# A minibinder against bacterial thymidylate synthase

The starting design was an 80-residue minibinder that set two helices, a loop and two strands against bacterial thymidylate synthase. All structures and binding outcomes here were predicted, with no affinity measurements behind them.

Target sequence: MDVIDQASQSEELVVNKSKFIGYTLVAQSRSGFLTQVHNIQKKNPGCNHIAFAYQIKTQSGVDSYFNDAGEPSGTAGKPLLNILEMKHITNSGLAVVRFYGGINLGTGGLARAYSKAGMMALSKTKLTPFVSLFYYNLTIKYNMLEIITNVIQKNDGIILDKDFGENVMLLIQLTKEGADEIVMHYPSVSINEREQPS

Starting binder: MEFNSAKEALKFLLSQAFGIPPDKFGDDEIELESGKNEVTFAEEEFDSVEELMDEFFGPGNYPPEVAEAIRQFNRLAAEE

Backbone model:
């Protein structure tokens, strides 16, 4: 699966006097995504609808959600979720704001407009591979610091904190594959997965 | 799967593009000319159904069921 690299905003799309503005959003949680949708609503006073969809990778699978925002069922948020599903996008989402222009759109017209606005916002972004990173505490001897740092770097890991005491204590982000390499090849290193620091 | 008309094949294709059941698309939102593969959908004109579907899947990157439905649409539209 891939992730959207940045938040973005489309140009205005005008369809039968209605105005649509698309947004891409990057989020690690449902609550983080919904906070950003709320902020978009505040930036667009007087909008009639703000439809959205997201997918978020969790340990148990993919959390998928859409909201049609008062449009007819399946005509706004559902097409946005369909984009995310077809393009295998996670930890990201789409939102589309509509200002009603006084002309009703049918099911096809709504689906087309919301989808097009979402695609326009997405076109301003790049998709990068989604990589699951986990947090680890490492306790290592000083003579192992250079070796373990190189293994972390080789696996695109990040050292978040170092504490120099009797042993070196590291807080890192690393792939499970990188952590398994440390466990397999350097059994003297104490490595324990932890929760994401607050 | 087999479609009985060009419109039925098109509604299936729209369902794949938007994630909406085919029966949700109104006949009045679709205009097809006899013997032609041009499509008018939601007051927007396309030279071919591929032009529309390429926006979602990219040229030549269709799932097998989408590719088959496009072939059936093109055949049926030419015959009707």
């Amino acid at each position: 699966m891939d992730v959207i690299d940045q938040a973005s905003q489309s140009e205005e799309l005008v369809v039968n006097k209605s105005k649509f503005i698309g947004y891409t959003l990057v989020a690690q949680s449902r609550s983080g995504f919904l906070t950003q949708v709320h902020n978009i609503q505040k930036k667009n006073p007087g909008c009639n609808h703000i439809a959205f969809a997201y997918q978020i990778k969790t340990q148990s699978g993919v959390d998928s959600y859409f909201n049609d925002a008062g449009e007819p069922s399946g005509t706004a948020g559902k097409p946005l979720l369909n984009i995310l599903e077809m393009k295998h996008i996670t930890n990201s989402g789409l939102a589309v704001v509509r200002f009603y222009g006084g002309i009703n759109l049918g099911t096809g017209g709504l689906a087309r407009a919301y989808s097009k606005a979402g695609m326009m916002a997405l076109s301003k972004t790049k998709l990068t591979p989604f990589v699951s990173l986990f947090y680890y505490n490492l306790t290592i001897k000083y003579n192992m610091l250079e070796i373990i740092t190189n293994v972390i770097q080789k696996n695109d890991g990040i050292i978040l904190d170092k504490d120099f005491g009797e042993n070196v204590m590291l807080l890192i982000q690393l792939t499970k594959e990188g952590a398994d390499e440390i466990v397999m090849h350097y059994p003297s290193v104490s490595i324990n997965e932890r929760e994401q620091p607050s | 799967m087999e479609f009985n008309s060009a419109k039925e094949a098109l509604k299936f294709l729209l369902s794949q593009a938007f994630g909406i059941p085919p029966d949700k698309f109104g006949d009045d939102e679709i205009e097809l000319e006899s013997g032609k593969n041009e499509v008018t959908f939601a007051e927007e004109e396309f030279d071919s159904v591929e032009e529309l579907m390429d926006e979602f899947f990219g040229p030549g990157n269709y799932p097998p069921e989408v590719a088959e439905a496009i072939r059936q649409f093109n055949r049926l539209a030419a015959e009707e």

On the binder's first helix, Q16 and A17 made backbone hydrogen bonds to target N82, and F18 lay against target P79, A111, R112 and S115. In the binder's loop, I20 rested on target G74 and T107, while E29 hydrogen-bonded to the target backbone at T107, G108 and G109. Binder F25 and F41 covered target G108.

Binder E44 and E55 formed salt bridges with target R112, and E44 also reached target K116. Binder E43 hydrogen-bonded to target N16. On the second helix, F56 met target M86 and M119, with binder F57 also against M86.

## The loop and second helix

Trial 1 combined I to A at position 20 with P to K at position 21, and was predicted to leave binding about the same. The short alanine only grazed target G74, and position 21 had no steady contact in either form. Binder K24 gained a hydrogen bond to the backbone of target S73, which may have compensated. The starting design remained the current lead.

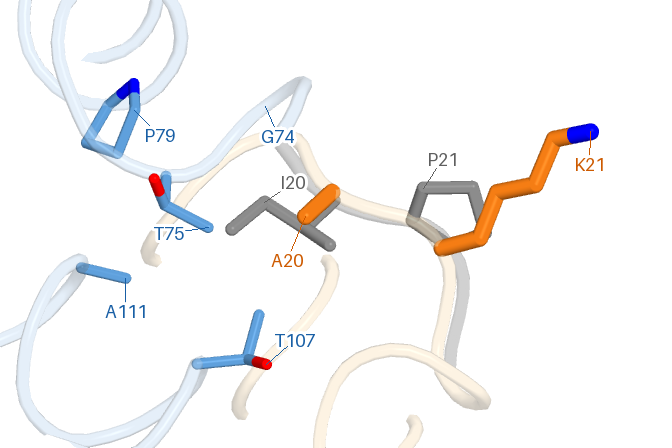
I to A at position 20 and P to K at position 21 near target G74 and T107, with old side chains gray, new ones orange and target residues blue. In every panel, a dashed line is a polar contact in that particular model; the discussion ignores those that don't recur across predictions.

In trial 2, K to D at position 24 and F to Y at position 56 were predicted to strengthen binding. Binder D24 made a backbone hydrogen bond to target T107, which the lysine had only brushed. Y56 left target M86 but kept M119 and hydrogen-bonded to R112, as its added hydroxyl allows. Either substitution could have been responsible, and both were carried forward.

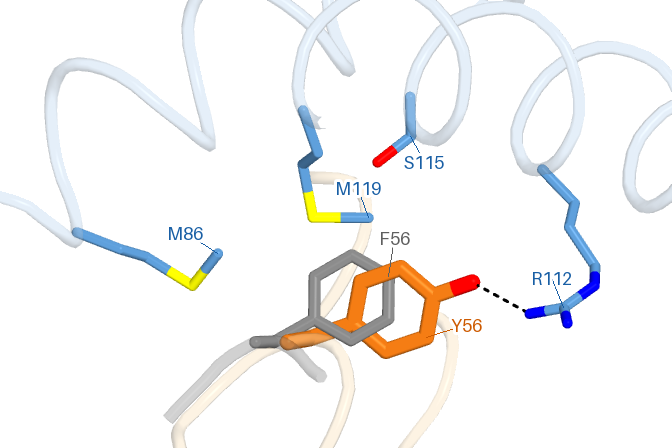
F to Y at position 56, with target M86, R112 and M119.

## Around target G108, A111 and R112

Trial 3, F to T at position 41, was predicted to weaken binding greatly. The ring had covered target G108 and R112, a span probably beyond threonine, and the variant could not be placed reliably.

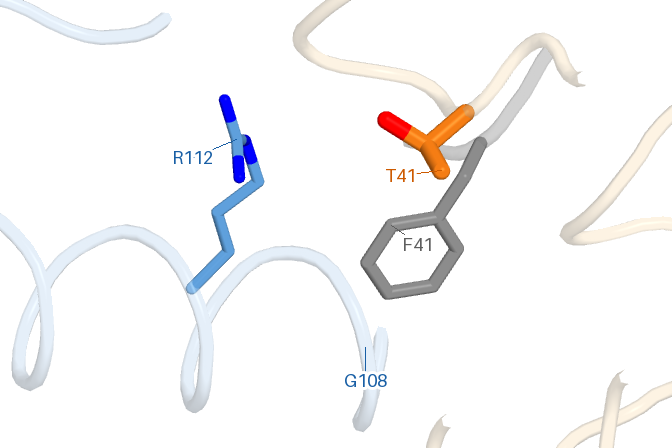
F to T at position 41, overlaid on the earlier pose beside target G108 and R112.

Trial 4 paired A to S at position 17 with F to D at position 18, and predicted binding weakened sharply. Binder S17 kept the backbone bond to target N82. D18 touched target A111 and hydrogen-bonded to S115, but lost P79 and R112. Putting a charge where a ring had packed was a plausible cost, though not isolated.

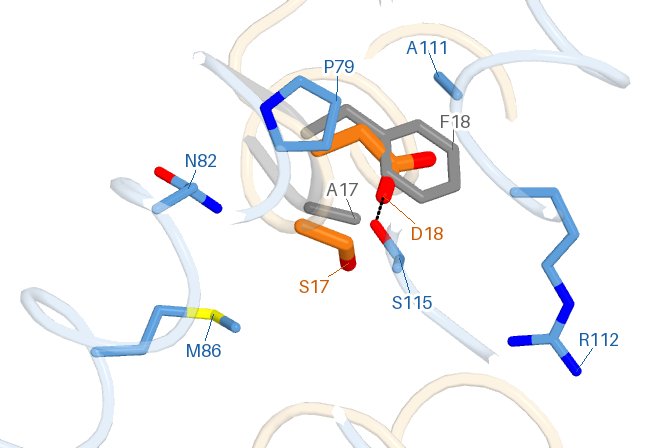
F to D at position 18 and A to S at position 17, with target N82, A111 and S115.

Trial 5 made I to A at position 20 alone, which was predicted to weaken binding severely. The isoleucine had rested on target G74 and T107, and without it no dependable pose emerged. Trial 1 had tolerated this alanine, so its cost apparently depended on the rest of the binder.

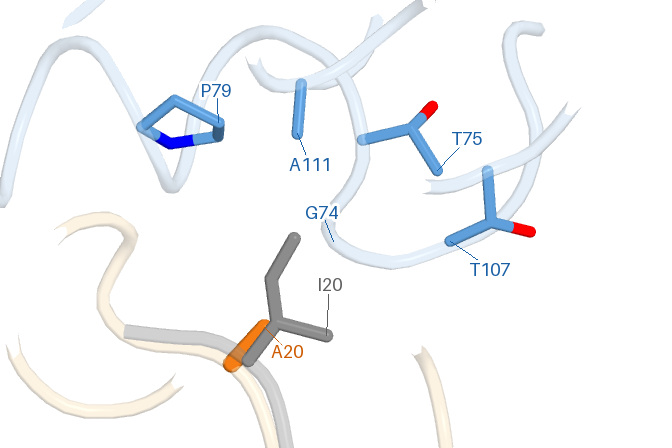
I to A at position 20, with target G74 and T107.

F to M at position 18 and Y to W at position 56, in trial 6, were predicted to weaken binding markedly. Binder M18 kept only target A111 and R112. W56 lay on target M86 and R112 and hydrogen-bonded to S115, giving up the tyrosine's bond to R112 and contact with M119. The two effects could not be separated.

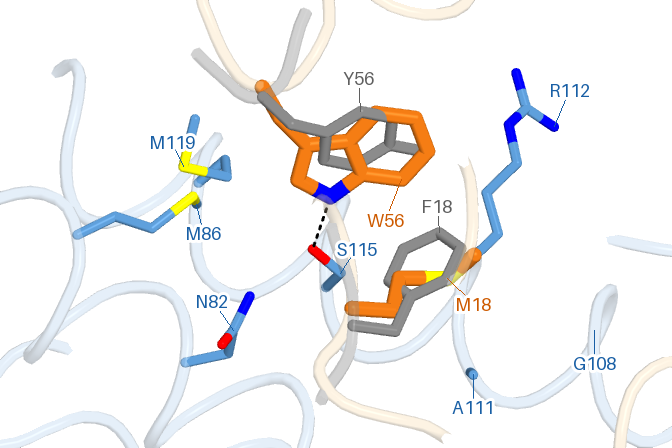
F to M at position 18 and Y to W at position 56, with target M86, A111, R112 and S115.

Trial 7 joined F to M at position 18 with E to R at position 44, and predicted binding became much weaker. The variant had no reliable pose. Binder E44 had paired with target R112, so an arginine there may have turned attraction into repulsion.

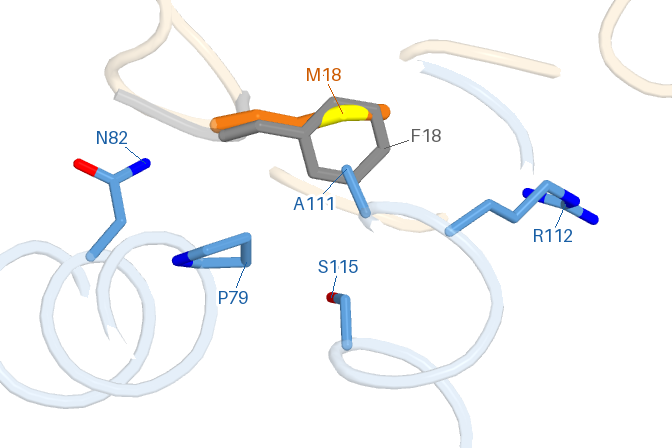
F to M at position 18, overlaid on the earlier pose near target A111 and R112.

In trial 8, G to R at position 19 and E to M at position 29 were predicted to weaken binding greatly. Placement became uncertain. Binder G19 had only skimmed target K78 and N82, whereas E29 had bonded to the target backbone from T107 to G109. Methionine lacks the carboxylate that suits such backbone amides, although losing the flexible glycine may also have mattered.

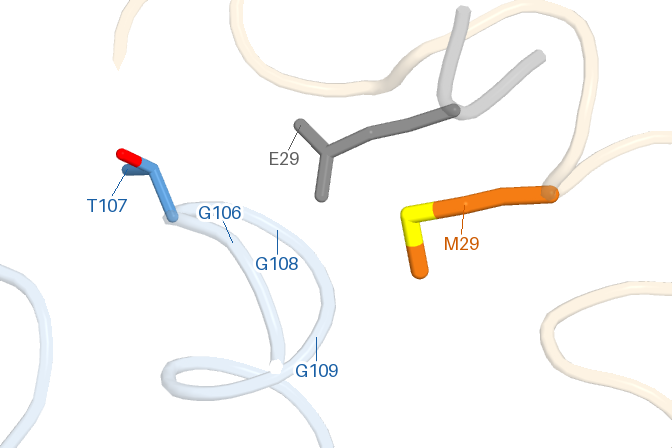
E to M at position 29, with target G106 through G109.

Trial 9, F to L at position 18, was predicted to strengthen binding. Leucine settled on target A111, where the ring had also reached P79, R112 and S115, and binder D24, F25 and E29 lost interactions with target T107. E29 gained packing on target G108, but the contacts did not readily explain the improvement. This variant became the current lead.

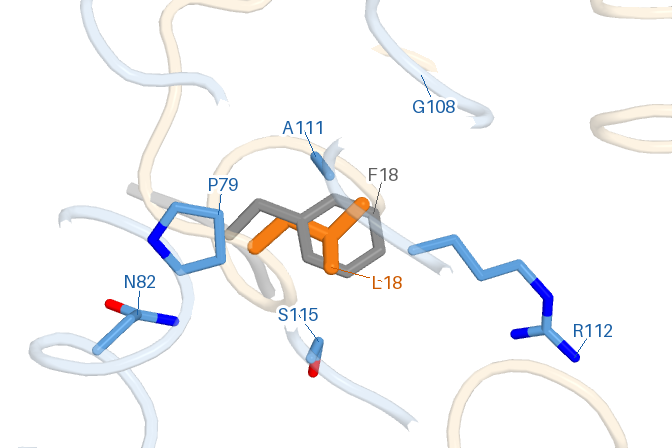
F to L at position 18, with target P79, A111, R112 and S115.

## The loop against target G74 and G106 to G109

I to K at position 20, in trial 10, was predicted to weaken binding sharply. Isoleucine had packed against target G74, while lysine merely brushed G74, T75, T107 and A111. Binder E29 also lost its packing on target G106 and G108. This uncharged patch probably offered little to a charged side chain.

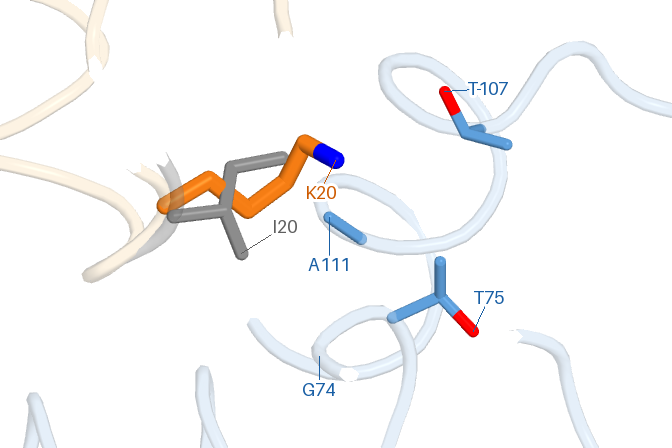
I to K at position 20, with target G74, T75, T107 and A111.

Trial 11 combined E to S at position 29 with F to M at position 57, and predicted binding weakened greatly. No trustworthy pose was found. Serine was probably too short to reproduce the glutamate's bonds to target G108 and G109, but the ring against target M86 was removed at the same time.

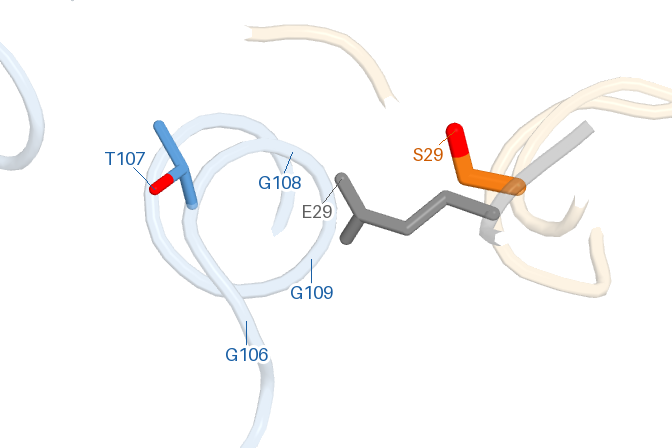
E to S at position 29, with target G106 through G109.

In trial 12, I to L at position 20 and D to Q at position 24 were predicted to strengthen binding. Binder L20 kept target G74 and added A111, perhaps because leucine branches farther from the backbone. Position 24 made only glancing contact before and after. Neither substitution was tested alone, and both entered the current lead.

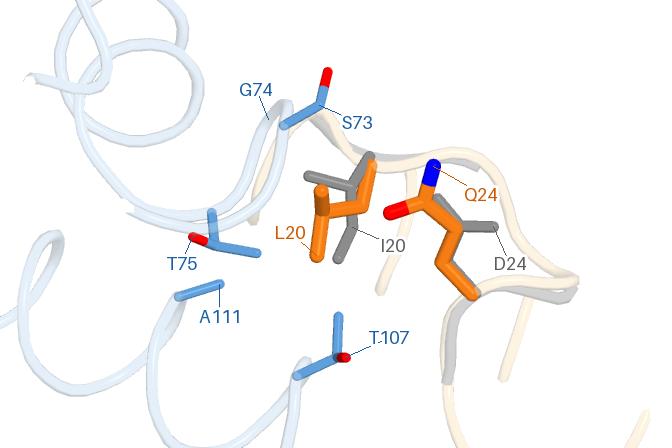
I to L at position 20 and D to Q at position 24, with target S73, G74, T107 and A111.

## The first strand and its neighbors at the interface

Trial 13, F to Y at position 41, was predicted to weaken binding substantially. Tyrosine still covered target G108 and R112 and added a hydrogen bond to the G108 backbone. However, binder L18 lost a contact with target R112 present in the current lead, and binder L20 lost target A111. Accommodating the hydroxyl may have disturbed this packing.

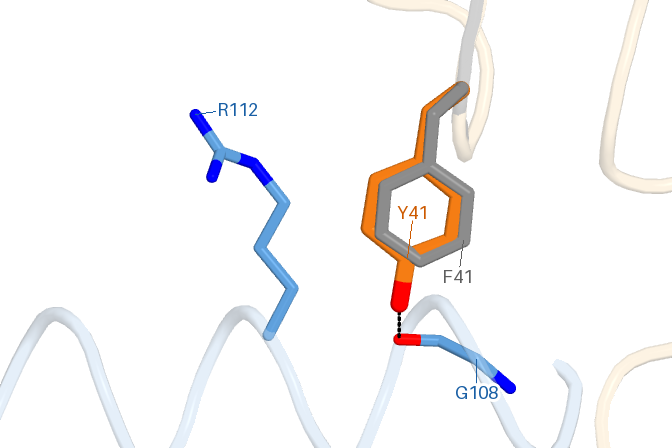
F to Y at position 41, with target G108 and R112.

With F to L at position 41, trial 14 gave far weaker predicted binding. Leucine held target R112 but not G108, while binder L20 and E29 slipped off target A111 and G106, respectively. A regained salt bridge from binder E44 to target K116 evidently did not compensate. A flat ring seemed better suited to the exposed glycine.

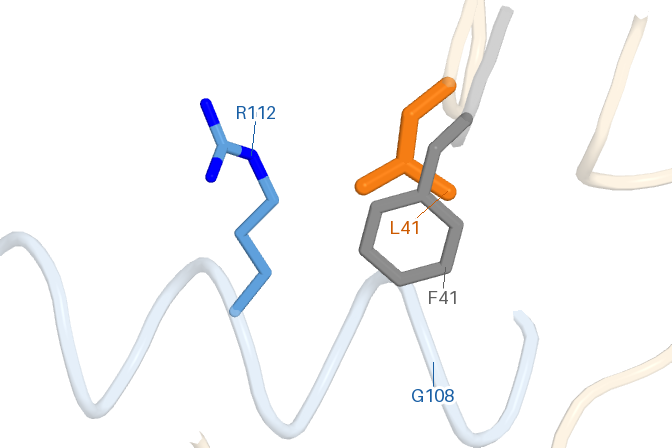
F to L at position 41, with target G108 and R112.

Trial 15 made E to A at position 29 and F to E at position 41, which were predicted to weaken binding severely. The pose was unresolved. Both original residues had engaged target G108, so that site probably lost hydrogen bonding and aromatic cover together.

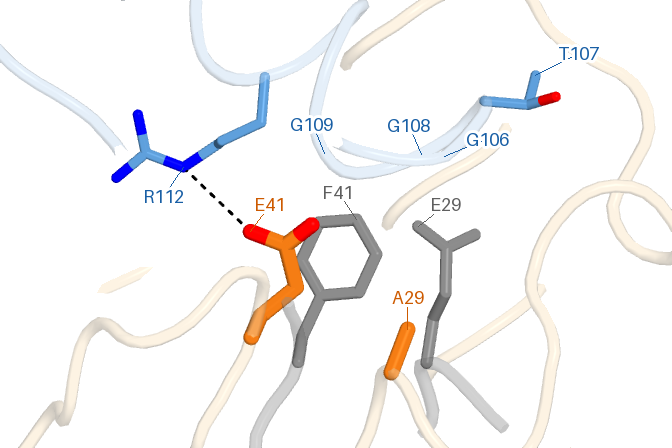
F to E at position 41 and E to A at position 29, with target G108, G109 and R112.

L to D at position 18 and E to Q at position 55, in trial 16, greatly weakened predicted binding. The variant could not be docked with confidence. It lacked both the hydrophobic side chain that had met target A111 and R112 and a charge that had paired with R112.

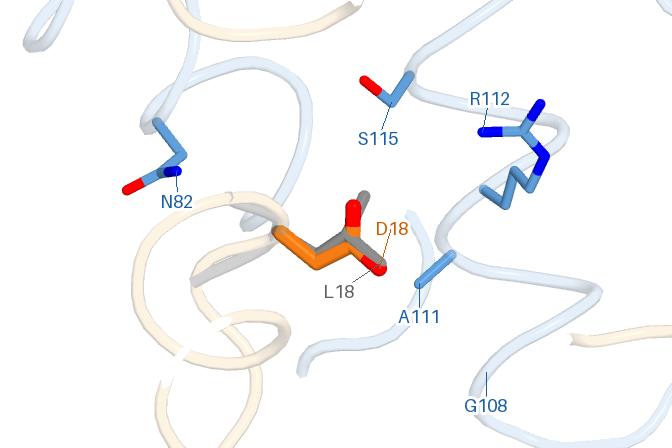
L to D at position 18, overlaid on the earlier pose near target A111 and R112.

In trial 17, L to A at position 20 and P to D at position 21 were predicted to weaken binding markedly. Alanine lost target A111 and scarcely reached G74, and position 21 still had no lasting contact. Binder Q24 gained a backbone hydrogen bond to target T107, apparently too little to offset the lost packing or the loss of proline's rigidity.

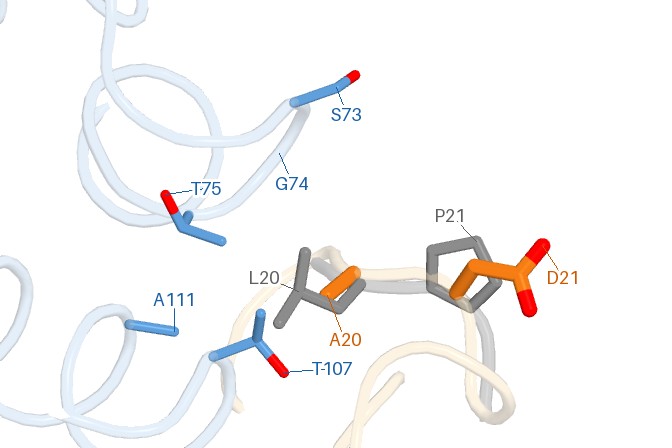
L to A at position 20 and P to D at position 21, with target G74, T107 and A111.

Trial 18 paired L to V at position 18 with F to E at position 41, and predicted binding was much weaker. No reliable pose remained. Valine may have fallen short of target A111, and glutamate was probably a poor replacement for the ring over target G108.

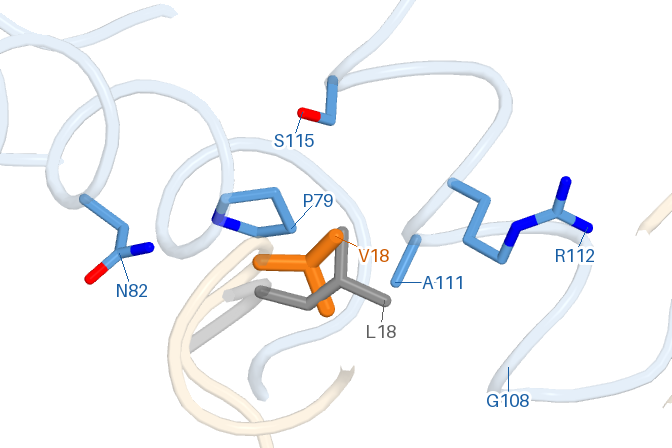
L to V at position 18, with target G108, A111 and R112.

## The whole interface

The best design came from trial 12 and was predicted to bind far more strongly than the start. It carried L18, L20, Q24 and Y56, and its interface was modelled with confidence.

Final binder: MEFNSAKEALKFLLSQALGLPPDQFGDDEIELESGKNEVTFAEEEFDSVEELMDEYFGPGNYPPEVAEAIRQFNRLAAEE

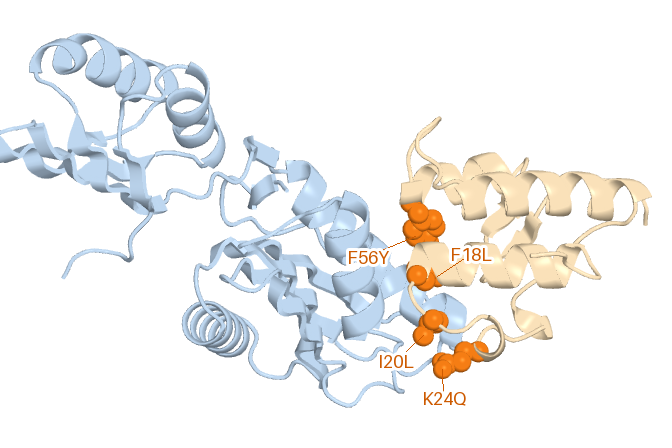
The final complex, with the target pale blue, the binder pale orange and side chains that differ from the start as orange spheres.

The predictions favored a binder built around target G108, A111 and R112. Binder position 41 did best with phenylalanine, ahead of tyrosine, leucine and threonine. Leucine suited positions 18 and 20, both against target A111, although L20 was tested only alongside Q24. The favored polar contacts ran from binder E29 to the backbone of target G108 and G109, and from binder E44, E55 and Y56 to target R112, though these positions were changed only in pairs of substitutions. Binder F25 and F57 supplied further aromatic packing, and Q16 and A17 held target N82 through backbone bonds.

The predictions disfavored designs that put charges at binder positions 18, 20 or 41, removed the glutamates at 29, 44 or 55, or, in most settings, shrank position 20 to alanine. An extra hydrogen bond or salt bridge seldom made up for lost central packing.